Designing a nanobody against an AhpD family protein

A methionine, with its flexible, oily side chain, sits on a helix at the site studied here. The target is a bacterial alkylhydroperoxidase AhpD family core domain protein, and the binder is a nanobody. All structures and verdicts are computed; none comes from measuring affinity.

Target sequence: MSEFTLQTPDTAPGAARALLQGAQKQMGFVPNLYANLANAPAALEAYFGLSSQFDKTSFNPVERQVVLLTASVENGCEFCVAAHSMIARKMAKAPDDVVDALRNRTTVPDARLQALSSFTRSMVKERGWVAGAPLEAFLKAGFTHQQALEVVLGVSMKTLSNYANHLTGTLTNKEFSGEAWHRPA

Starting nanobody: QVQLQESGGGLVQPGGSLRLSCSASGSDYFIGPMGWYRQALGKQRELVANIAFAGKTNYIDSVKGRFTISRDNAKNMVYLQMNSLKPEDTAVYFCNAGVSRGFFGPHADEYWGQGTQVTVSS

Predicted structure:
Amino acid sequence: MSEFTLQTPDTAPGAARALLQGAQKQMGFVPNLYANLANAPAALEAYFGLSSQFDKTSFNPVERQVVLLTASVENGCEFCVAAHSMIARKMAKAPDDVVDALRNRTTVPDARLQALSSFTRSMVKERGWVAGAPLEAFLKAGFTHQQALEVVLGVSMKTLSNYANHLTGTLTNKEFSGEAWHRPA
Amino acid sequence: QVQLQESGGGLVQPGGSLRLSCSASGSDYFIGPMGWYRQALGKQRELVANIAFAGKTNYIDSVKGRFTISRDNAKNMVYLQMNSLKPEDTAVYFCNAGVSRGFFGPHADEYWGQGTQVTVSS
Repeated sequence: MSEFTLQTPDTAPGAARALLQGAQKQMGFVPNLYANLANAPAALEAYFGLSSQFDKTSFNPVERQVVLLTASVENGCEFCVAAHSMIARKMAKAPDDVVDALRNRTTVPDARLQALSSFTRSMVKERGWVAGAPLEAFLKAGFTHQQALEVVLGVSMKTLSNYANHLTGTLTNKEFSGEAWHRPA
Repeated sequence: QVQLQESGGGLVQPGGSLRLSCSASGSDYFIGPMGWYRQALGKQRELVANIAFAGKTNYIDSVKGRFTISRDNAKNMVYLQMNSLKPEDTAVYFCNAGVSRGFFGPHADEYWGQGTQVTVSS
């Protein structure tokens, strides 16, 4: 049993109430991540702030989902893998074989996207200590120094959400159940 | 910029049916809620029905059971099936959408179509 309240648009404290109301209006449901983060309104606001800035990066929609999905798989967040799988397929229009490779940790069948995923994975695993060979490989694949920092932004966003979900035991919403994913043992 | 274009309006007898369509076109934006509003001559624009991205619908009482809203997220289309039409349904019908650049944040900019006339008379 989670010790954290699953907040609603009617119960959330402070500034989180309006944020959950807005999310429900747009989506038609409240993602459980947002409901749990709403226990700390500043954390929910920070998550939306990071998400908003990440959407403004130089990455295209598919590349953005490669970063977010890779980080979430590496951190083992079942909620975020399910959610970003759906976003990647349905909204970003990422190829199914790309999404499947990311979920299964197999080779991505696109050399540029594979390089992005490899760098993102290294960023998470090495806690940012990637300035040597991993950065060089990333640049050789055609990415820029700006994009290396934009990967940091995406990893920061997902560290916030992945850790919150681990801490709160967040269950995946029914609306994402078609993309259910389970952390390997 | 997102552009909304309605179609399917027209003249119909009481008891008849019309299907309104609205397409959203433009750059790669996320289209969250979509809906239909109507404005009868001399009245304020009022909500008729809306539908969230995940499909949750909402209707005003006067159209429940007669109108059905639906959407096709792959095509960024919203539809309003209007059955059992009555003279009081006569209005200009406007498509509405909430639009944002990213995944499901709490805020969206509101966009409107130009409207399509629906007239229900003998």

Numbering runs sequentially along each chain, not by an antibody scheme. That methionine is target Met91, initially contacted by the nanobody's Phe30 (CDR1), Phe53 (CDR2), and Phe103 and Phe104 (CDR3). Each mutant is made from, and compared with, the current lead, which begins as the starting nanobody.

Problem 1. What is the likely effect of Ala54Val with Arg101Ser?

Solution. Likely no real change. In CDR2, Val54 keeps alanine's contact with target Phe29 and reaches Glu175, but backbone hydrogen bonds to target Met27 and Gln26 disappear. Position 101 in CDR3 only grazes the target with either side chain.

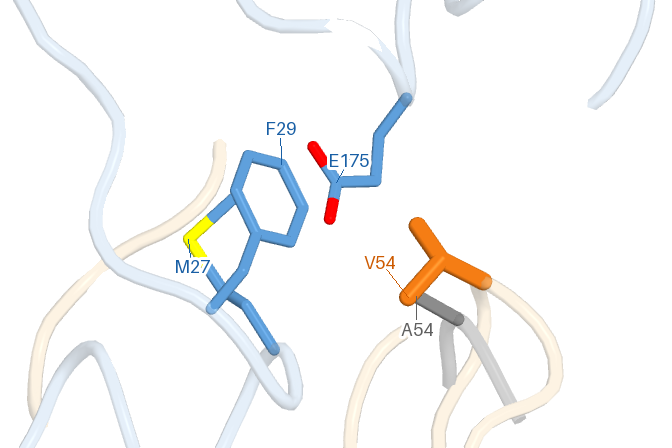
Ala54Val near target Met27, Phe29 and Glu175, with the old side chain gray, the new one orange and target residues blue. Throughout, dashed lines are the polar contacts of just the one model drawn; some don't hold up in repeat predictions, and the text doesn't count them.

Problem 2. Is the Gly102Tyr mutant a poorer binder than the current lead?

Solution. No, it is predicted to be equivalent. The CDR3 glycine hardly meets target Asp55, whereas tyrosine rests against Ser52 and Asp55 and hydrogen-bonds to the latter through its backbone. This polar patch seems to accept a ring without rewarding it.

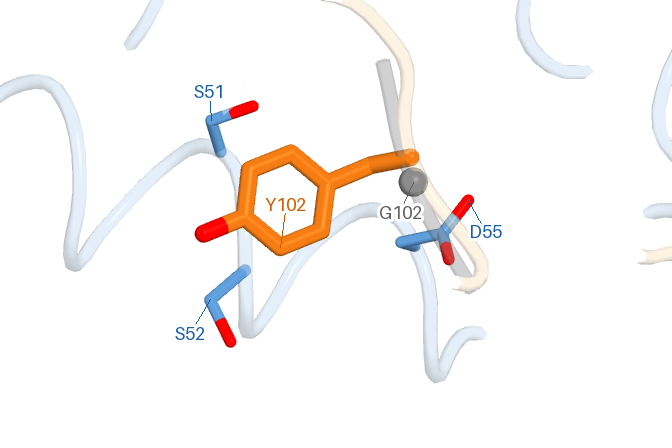
Gly102Tyr beside target Ser51, Ser52 and Asp55.

Problem 3. Would Arg101Asp with Gly102Phe be expected to raise or lower binding?

Solution. Neither, most likely. Phe102 covers target Phe48, Ser51, Ser52 and Asp55, and the nanobody's Tyr29 gains hydrogen bonds to target Asp55 and Arg64, while Phe53 loses its bond to target Gln26. Position 101 stays peripheral, perhaps explaining why reversing its charge is tolerated.

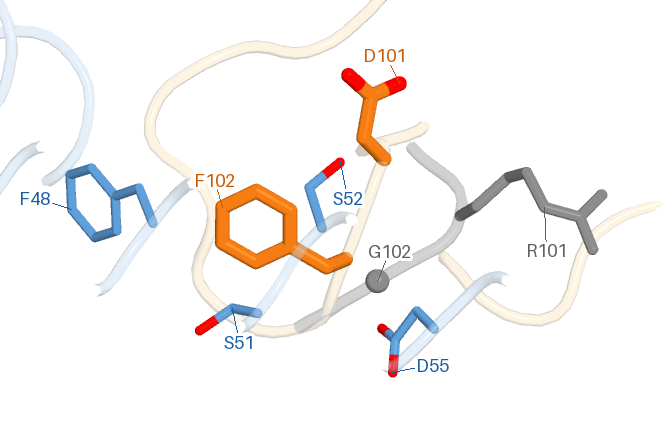
Gly102Phe and Arg101Asp with target Phe48, Ser51, Ser52 and Asp55.

Problem 4. Does Ala52Asn with Phe103Asn make the nanobody bind better?

Solution. No, predicted binding is worse. Asn103 hydrogen-bonds to target Ser51 and Gln65 but abandons the ring's packing on Ile87 and Met91, plausibly a poor exchange. Asn52 in CDR2 scarcely contacts the target, yet its neighbours lose contacts with target Gln26 and Phe29, so either substitution could contribute.

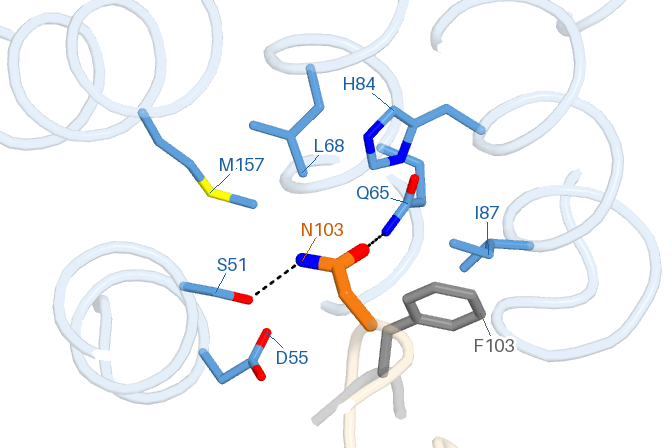
Phe103Asn among target residues including Ser51, Gln65 and Ile87.

Problem 5. Assume Phe30Asp and Pro106Val are introduced. Is binding predicted to drop?

Solution. Yes, sharply, and no reliable pose emerges. Phe30 had rested on target Met91, and Pro106 in CDR3 on target Leu19, Gly22 and Phe48. A charge beside methionine and the loss of proline's rigidity are both possible causes.

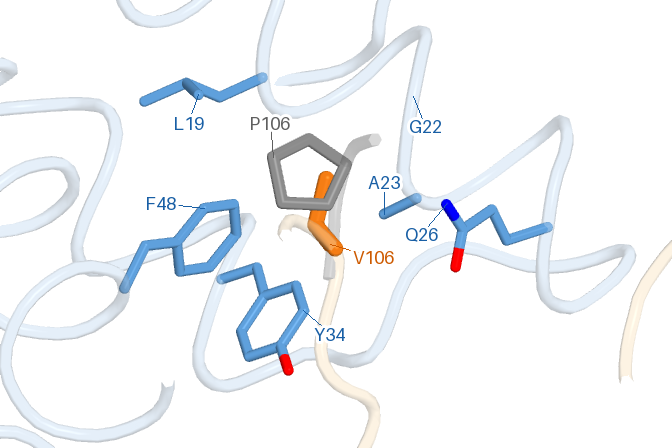
Pro106Val near target Leu19, Gly22 and Phe48.

Problem 6. Is Phe103Arg with Phe104Asn deleterious to binding?

Solution. Yes, severely so in the prediction, which cannot place the nanobody with confidence. The two rings had covered target Met27, Ile87 and Met91. Charged and polar replacements probably suit this hydrophobic surface badly, though their separate costs are unknown.

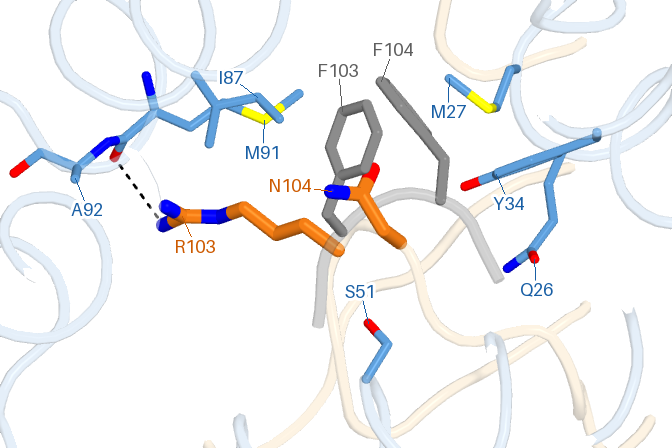
Phe103Arg and Phe104Asn near target Met27, Ile87 and Met91.

Problem 7. What is the likely effect of Tyr29Phe with Gly102Phe?

Solution. Binding likely stays level. Position 29 in CDR1 makes no consistent contact before or after. Phe102 lies against target Phe48, Ser51 and Asp55, again adding contact without evident benefit.

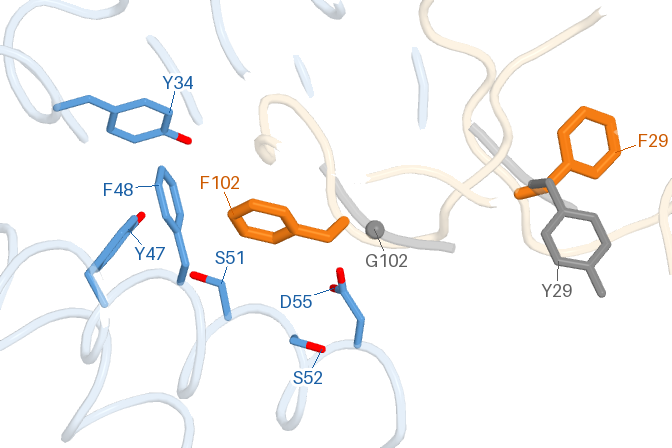
Gly102Phe and Tyr29Phe, with target residues including Phe48, Ser51 and Asp55.

Problem 8. Is the Gly32Asp mutant a poorer binder than the current lead?

Solution. Yes, it is predicted to be poorer, and its pose is uncertain. Gly32 in CDR1 only brushes target Gln26, so lost contacts explain little. Aspartate may crowd the interface or disfavor a backbone shape that glycine permits.

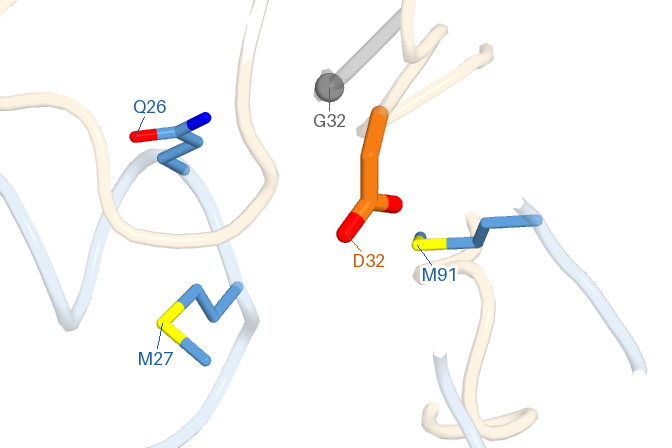
Gly32Asp near target Gln26, Met27 and Met91.

Problem 9. Would His107Asn be expected to raise or lower binding?

Solution. Lower it, most likely. The CDR3 histidine lightly touches target Leu19 and Gln26, while asparagine holds no lasting contact, and Phe53 gains one with target Met86. These small shifts do not readily explain the loss.

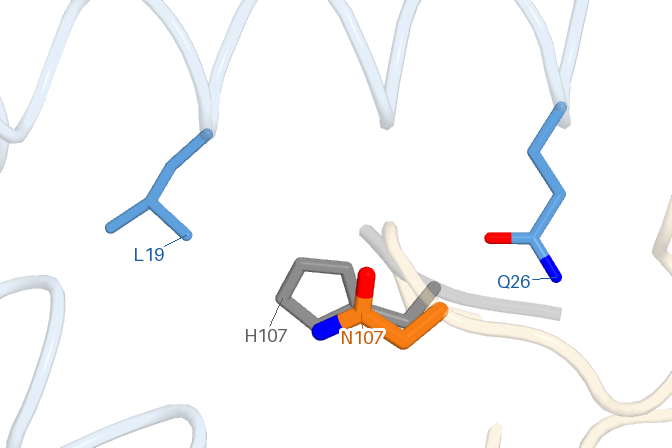
His107Asn beside target Leu19 and Gln26.

Problem 10. Does Lys56Leu with Pro106Val improve binding?

Solution. No, modelled binding falls. Val106 keeps target Gly22 and Phe48 but loses Leu19, while position 56 in CDR2 remains marginal. Both mutants containing Val106 fare badly, which points toward proline mattering, although neither isolates it.

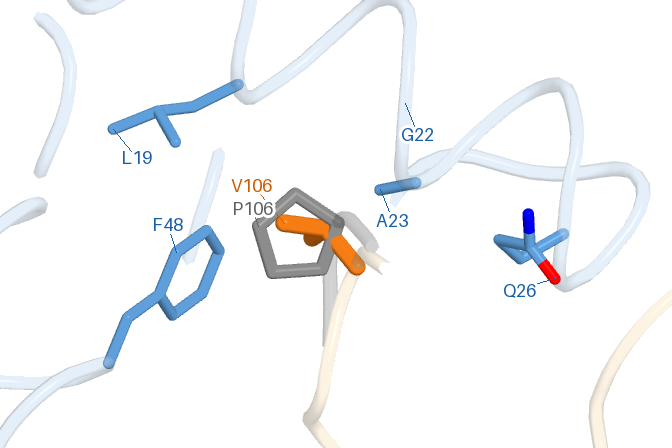
Pro106Val facing target Leu19, Gly22 and Phe48.

Problem 11. Assume Ala54Thr and Lys56Ile are introduced. Is binding predicted to drop?

Solution. No, it is predicted to hold steady. Thr54 stays on target Phe29 and bonds to the Met27 backbone, and Ile56 settles against target Gly28. The loss of Phe53's hydrogen bond to target Gln26 may offset any gain.

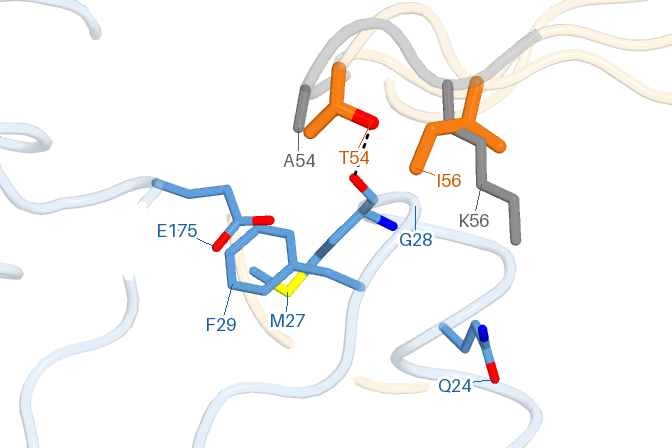
Ala54Thr and Lys56Ile near target Met27, Gly28 and Phe29.

Problem 12. Is Phe103Tyr with Gly105Ser deleterious to binding?

Solution. No, it is predicted to be advantageous. Tyr103 preserves aromatic packing on target Ile87 and Met91 and extends to Ala92. Ser105 in CDR3 only skims target Gln26, but might restrain the loop. Phe53 loses its bond to that glutamine, and neither substitution can take sole credit. Both pass into the current lead.

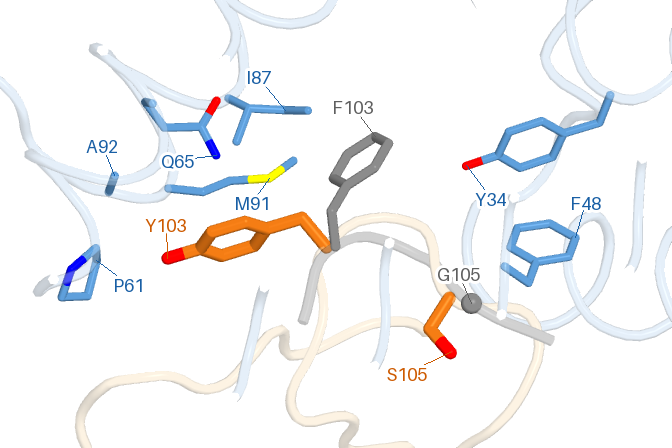
Phe103Tyr and Gly105Ser, with target residues including Ile87, Met91 and Ala92.

Problem 13. What is the likely effect of Phe30Tyr with Tyr103Phe?

Solution. Likely a loss in binding. Tyr30 hydrogen-bonds to target Gln65 and takes up Ile87, Met91 and Ala92, the patch that Tyr103 held. Phe103 shifts toward target Met27 and Met86, and Phe104 leaves Met91. The rings may be competing for one surface.

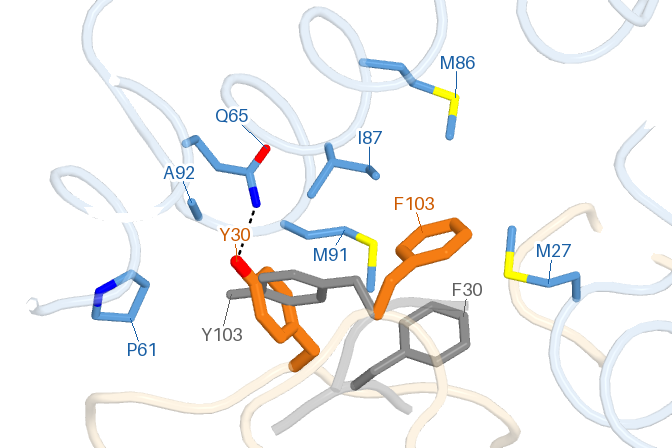
Tyr103Phe and Phe30Tyr around target Gln65, Ile87, Met91 and Ala92.

Problem 14. Is the mutant with Pro106Tyr and Ala108Leu a poorer binder than the current lead?

Solution. Yes, according to the prediction. Tyr106 meets the same target Leu19, Gly22 and Phe48 as proline, and Leu108 in CDR3 stays on target Gln26. Phe104 gains packing on target Tyr34 but loses Met91, suggesting that added bulk or lost rigidity shifts the loop.

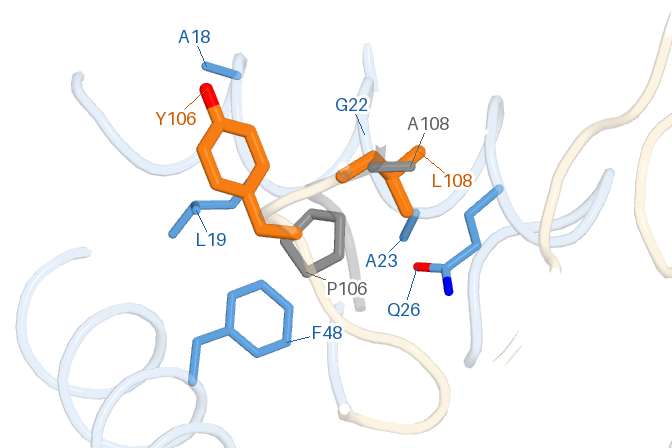
Pro106Tyr and Ala108Leu beside target Leu19, Gly22, Gln26 and Phe48.

Problem 15. Would Phe53Trp be expected to raise or lower binding?

Solution. Raise it, most likely. Phenylalanine contacts target Met86 and Met91; tryptophan keeps both and adds Met27 and Phe29. The larger ring probably fills this hydrophobic area more completely. As the only substitution, it earns the credit and joins the current lead.

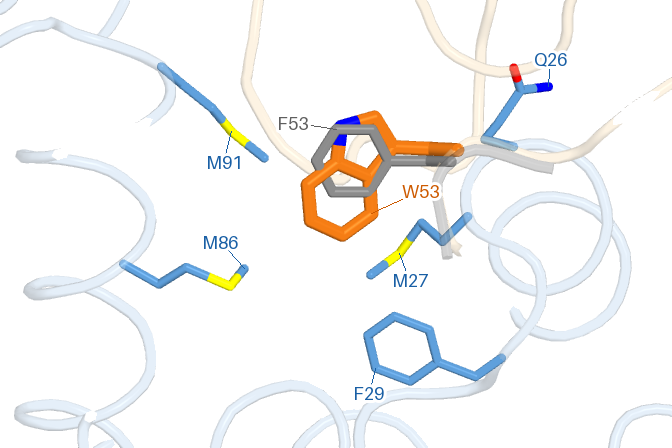
Phe53Trp against target Met27, Phe29, Met86 and Met91.

Problem 16. Does Pro33Leu with Lys56Ser improve binding?

Solution. Yes, predicted binding rises greatly. Pro33 in CDR1 simply rests on target Gln26, whereas Leu33 also reaches Lys25 and forms backbone hydrogen bonds with Gln26. Leucine has the backbone NH that proline lacks, a plausible reason. Phe30, Pro106 and Ala108 also gain contacts, with target Met27, Ala23 and Gln26 respectively. Ser56 remains peripheral, though its share is not isolated. Both substitutions are carried forward.

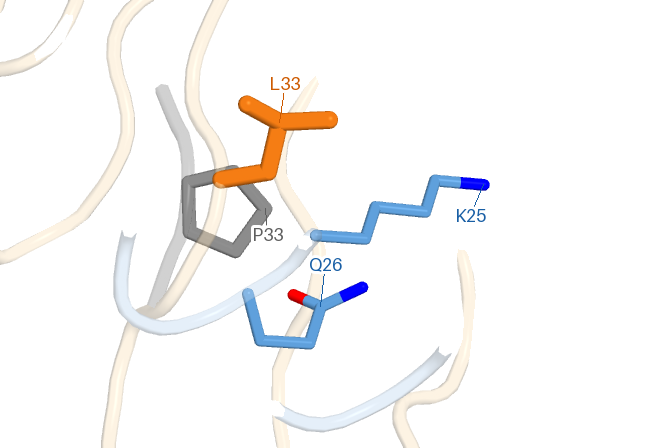
Pro33Leu beside target Lys25 and Gln26.

Problem 17. Assume Gly98Ser and Tyr103His are introduced. Is binding predicted to drop?

Solution. Yes, it is predicted to drop. His103 leaves target Ile87 and Met91 to hydrogen-bond with Ser51 and Asp55, much as Asn103 turned toward polar partners. Ser98 in CDR3 presses on target Gln26, and Leu33 loses its bonds there. Either disturbance could be responsible.

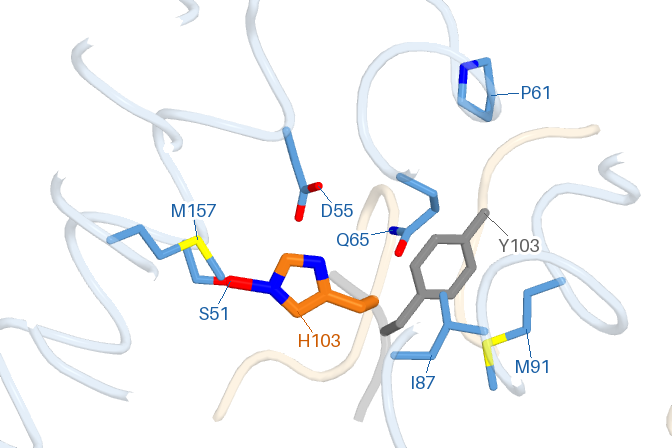
Tyr103His among target Ser51, Asp55, Ile87 and Met91.

Problem 18. Is Leu33Trp with Ala54His deleterious to binding?

Solution. Yes, a loss is predicted. Trp33 still contacts target Lys25 and Gln26 and bonds to the latter, but no longer backbone to backbone. His54 keeps alanine's contacts and adds target Glu175. Trp53 loses target Met27 and Phe29, and Phe30 also loses Met27, suggesting crowding by the larger side chains.

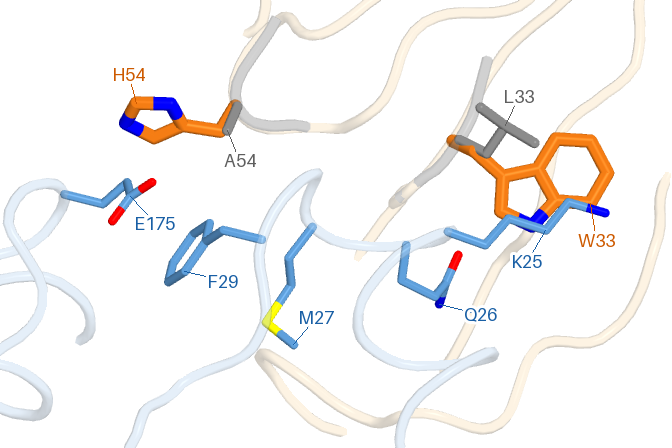
Leu33Trp and Ala54His near target Lys25, Gln26, Met27, Phe29 and Glu175.

The best design is the mutant from Problem 16, carrying Pro33Leu, Phe53Trp, Lys56Ser, Phe103Tyr and Gly105Ser. It has a confidently modelled interface and is predicted to bind far better than the starting nanobody.

Final nanobody: QVQLQESGGGLVQPGGSLRLSCSASGSDYFIGLMGWYRQALGKQRELVANIAWAGSTNYIDSVKGRFTISRDNAKNMVYLQMNSLKPEDTAVYFCNAGVSRGYFSPHADEYWGQGTQVTVSS

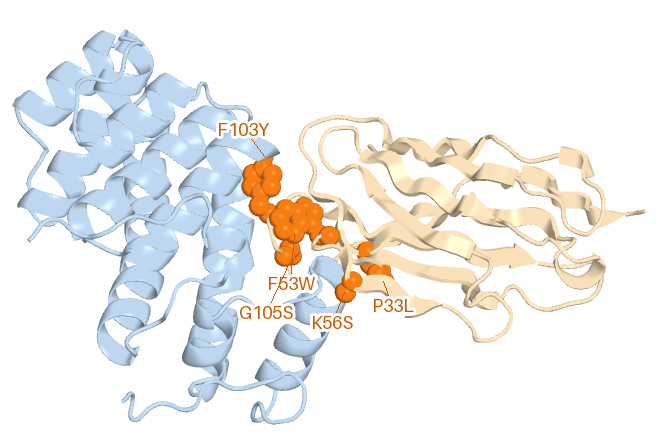
The final complex, with the target pale blue, the nanobody pale orange and side chains that differ from the start as orange spheres.

The predictions favor aromatic coverage of the target's hydrophobic surface at Met27, Phe29, Met86, Ile87 and Met91, supplied by the nanobody's Phe30, Trp53, Tyr103 and Phe104. They also favor backbone hydrogen bonds to target Gln26 and Met27, made by Leu33, Trp53 and a small residue, Ala54. Proline remains the preferred choice at nanobody position 106, facing target Leu19, Gly22, Ala23 and Phe48, and Gly32 and His107 are best retained.

Nanobody positions 56, 101 and 102 appear tolerant, and extra contact around target Asp55 brings no predicted gain. The predictions discourage trading the central rings for charged or small polar side chains, even when new hydrogen bonds form, and adding bulk that displaces neighbouring rings from the target's methionines.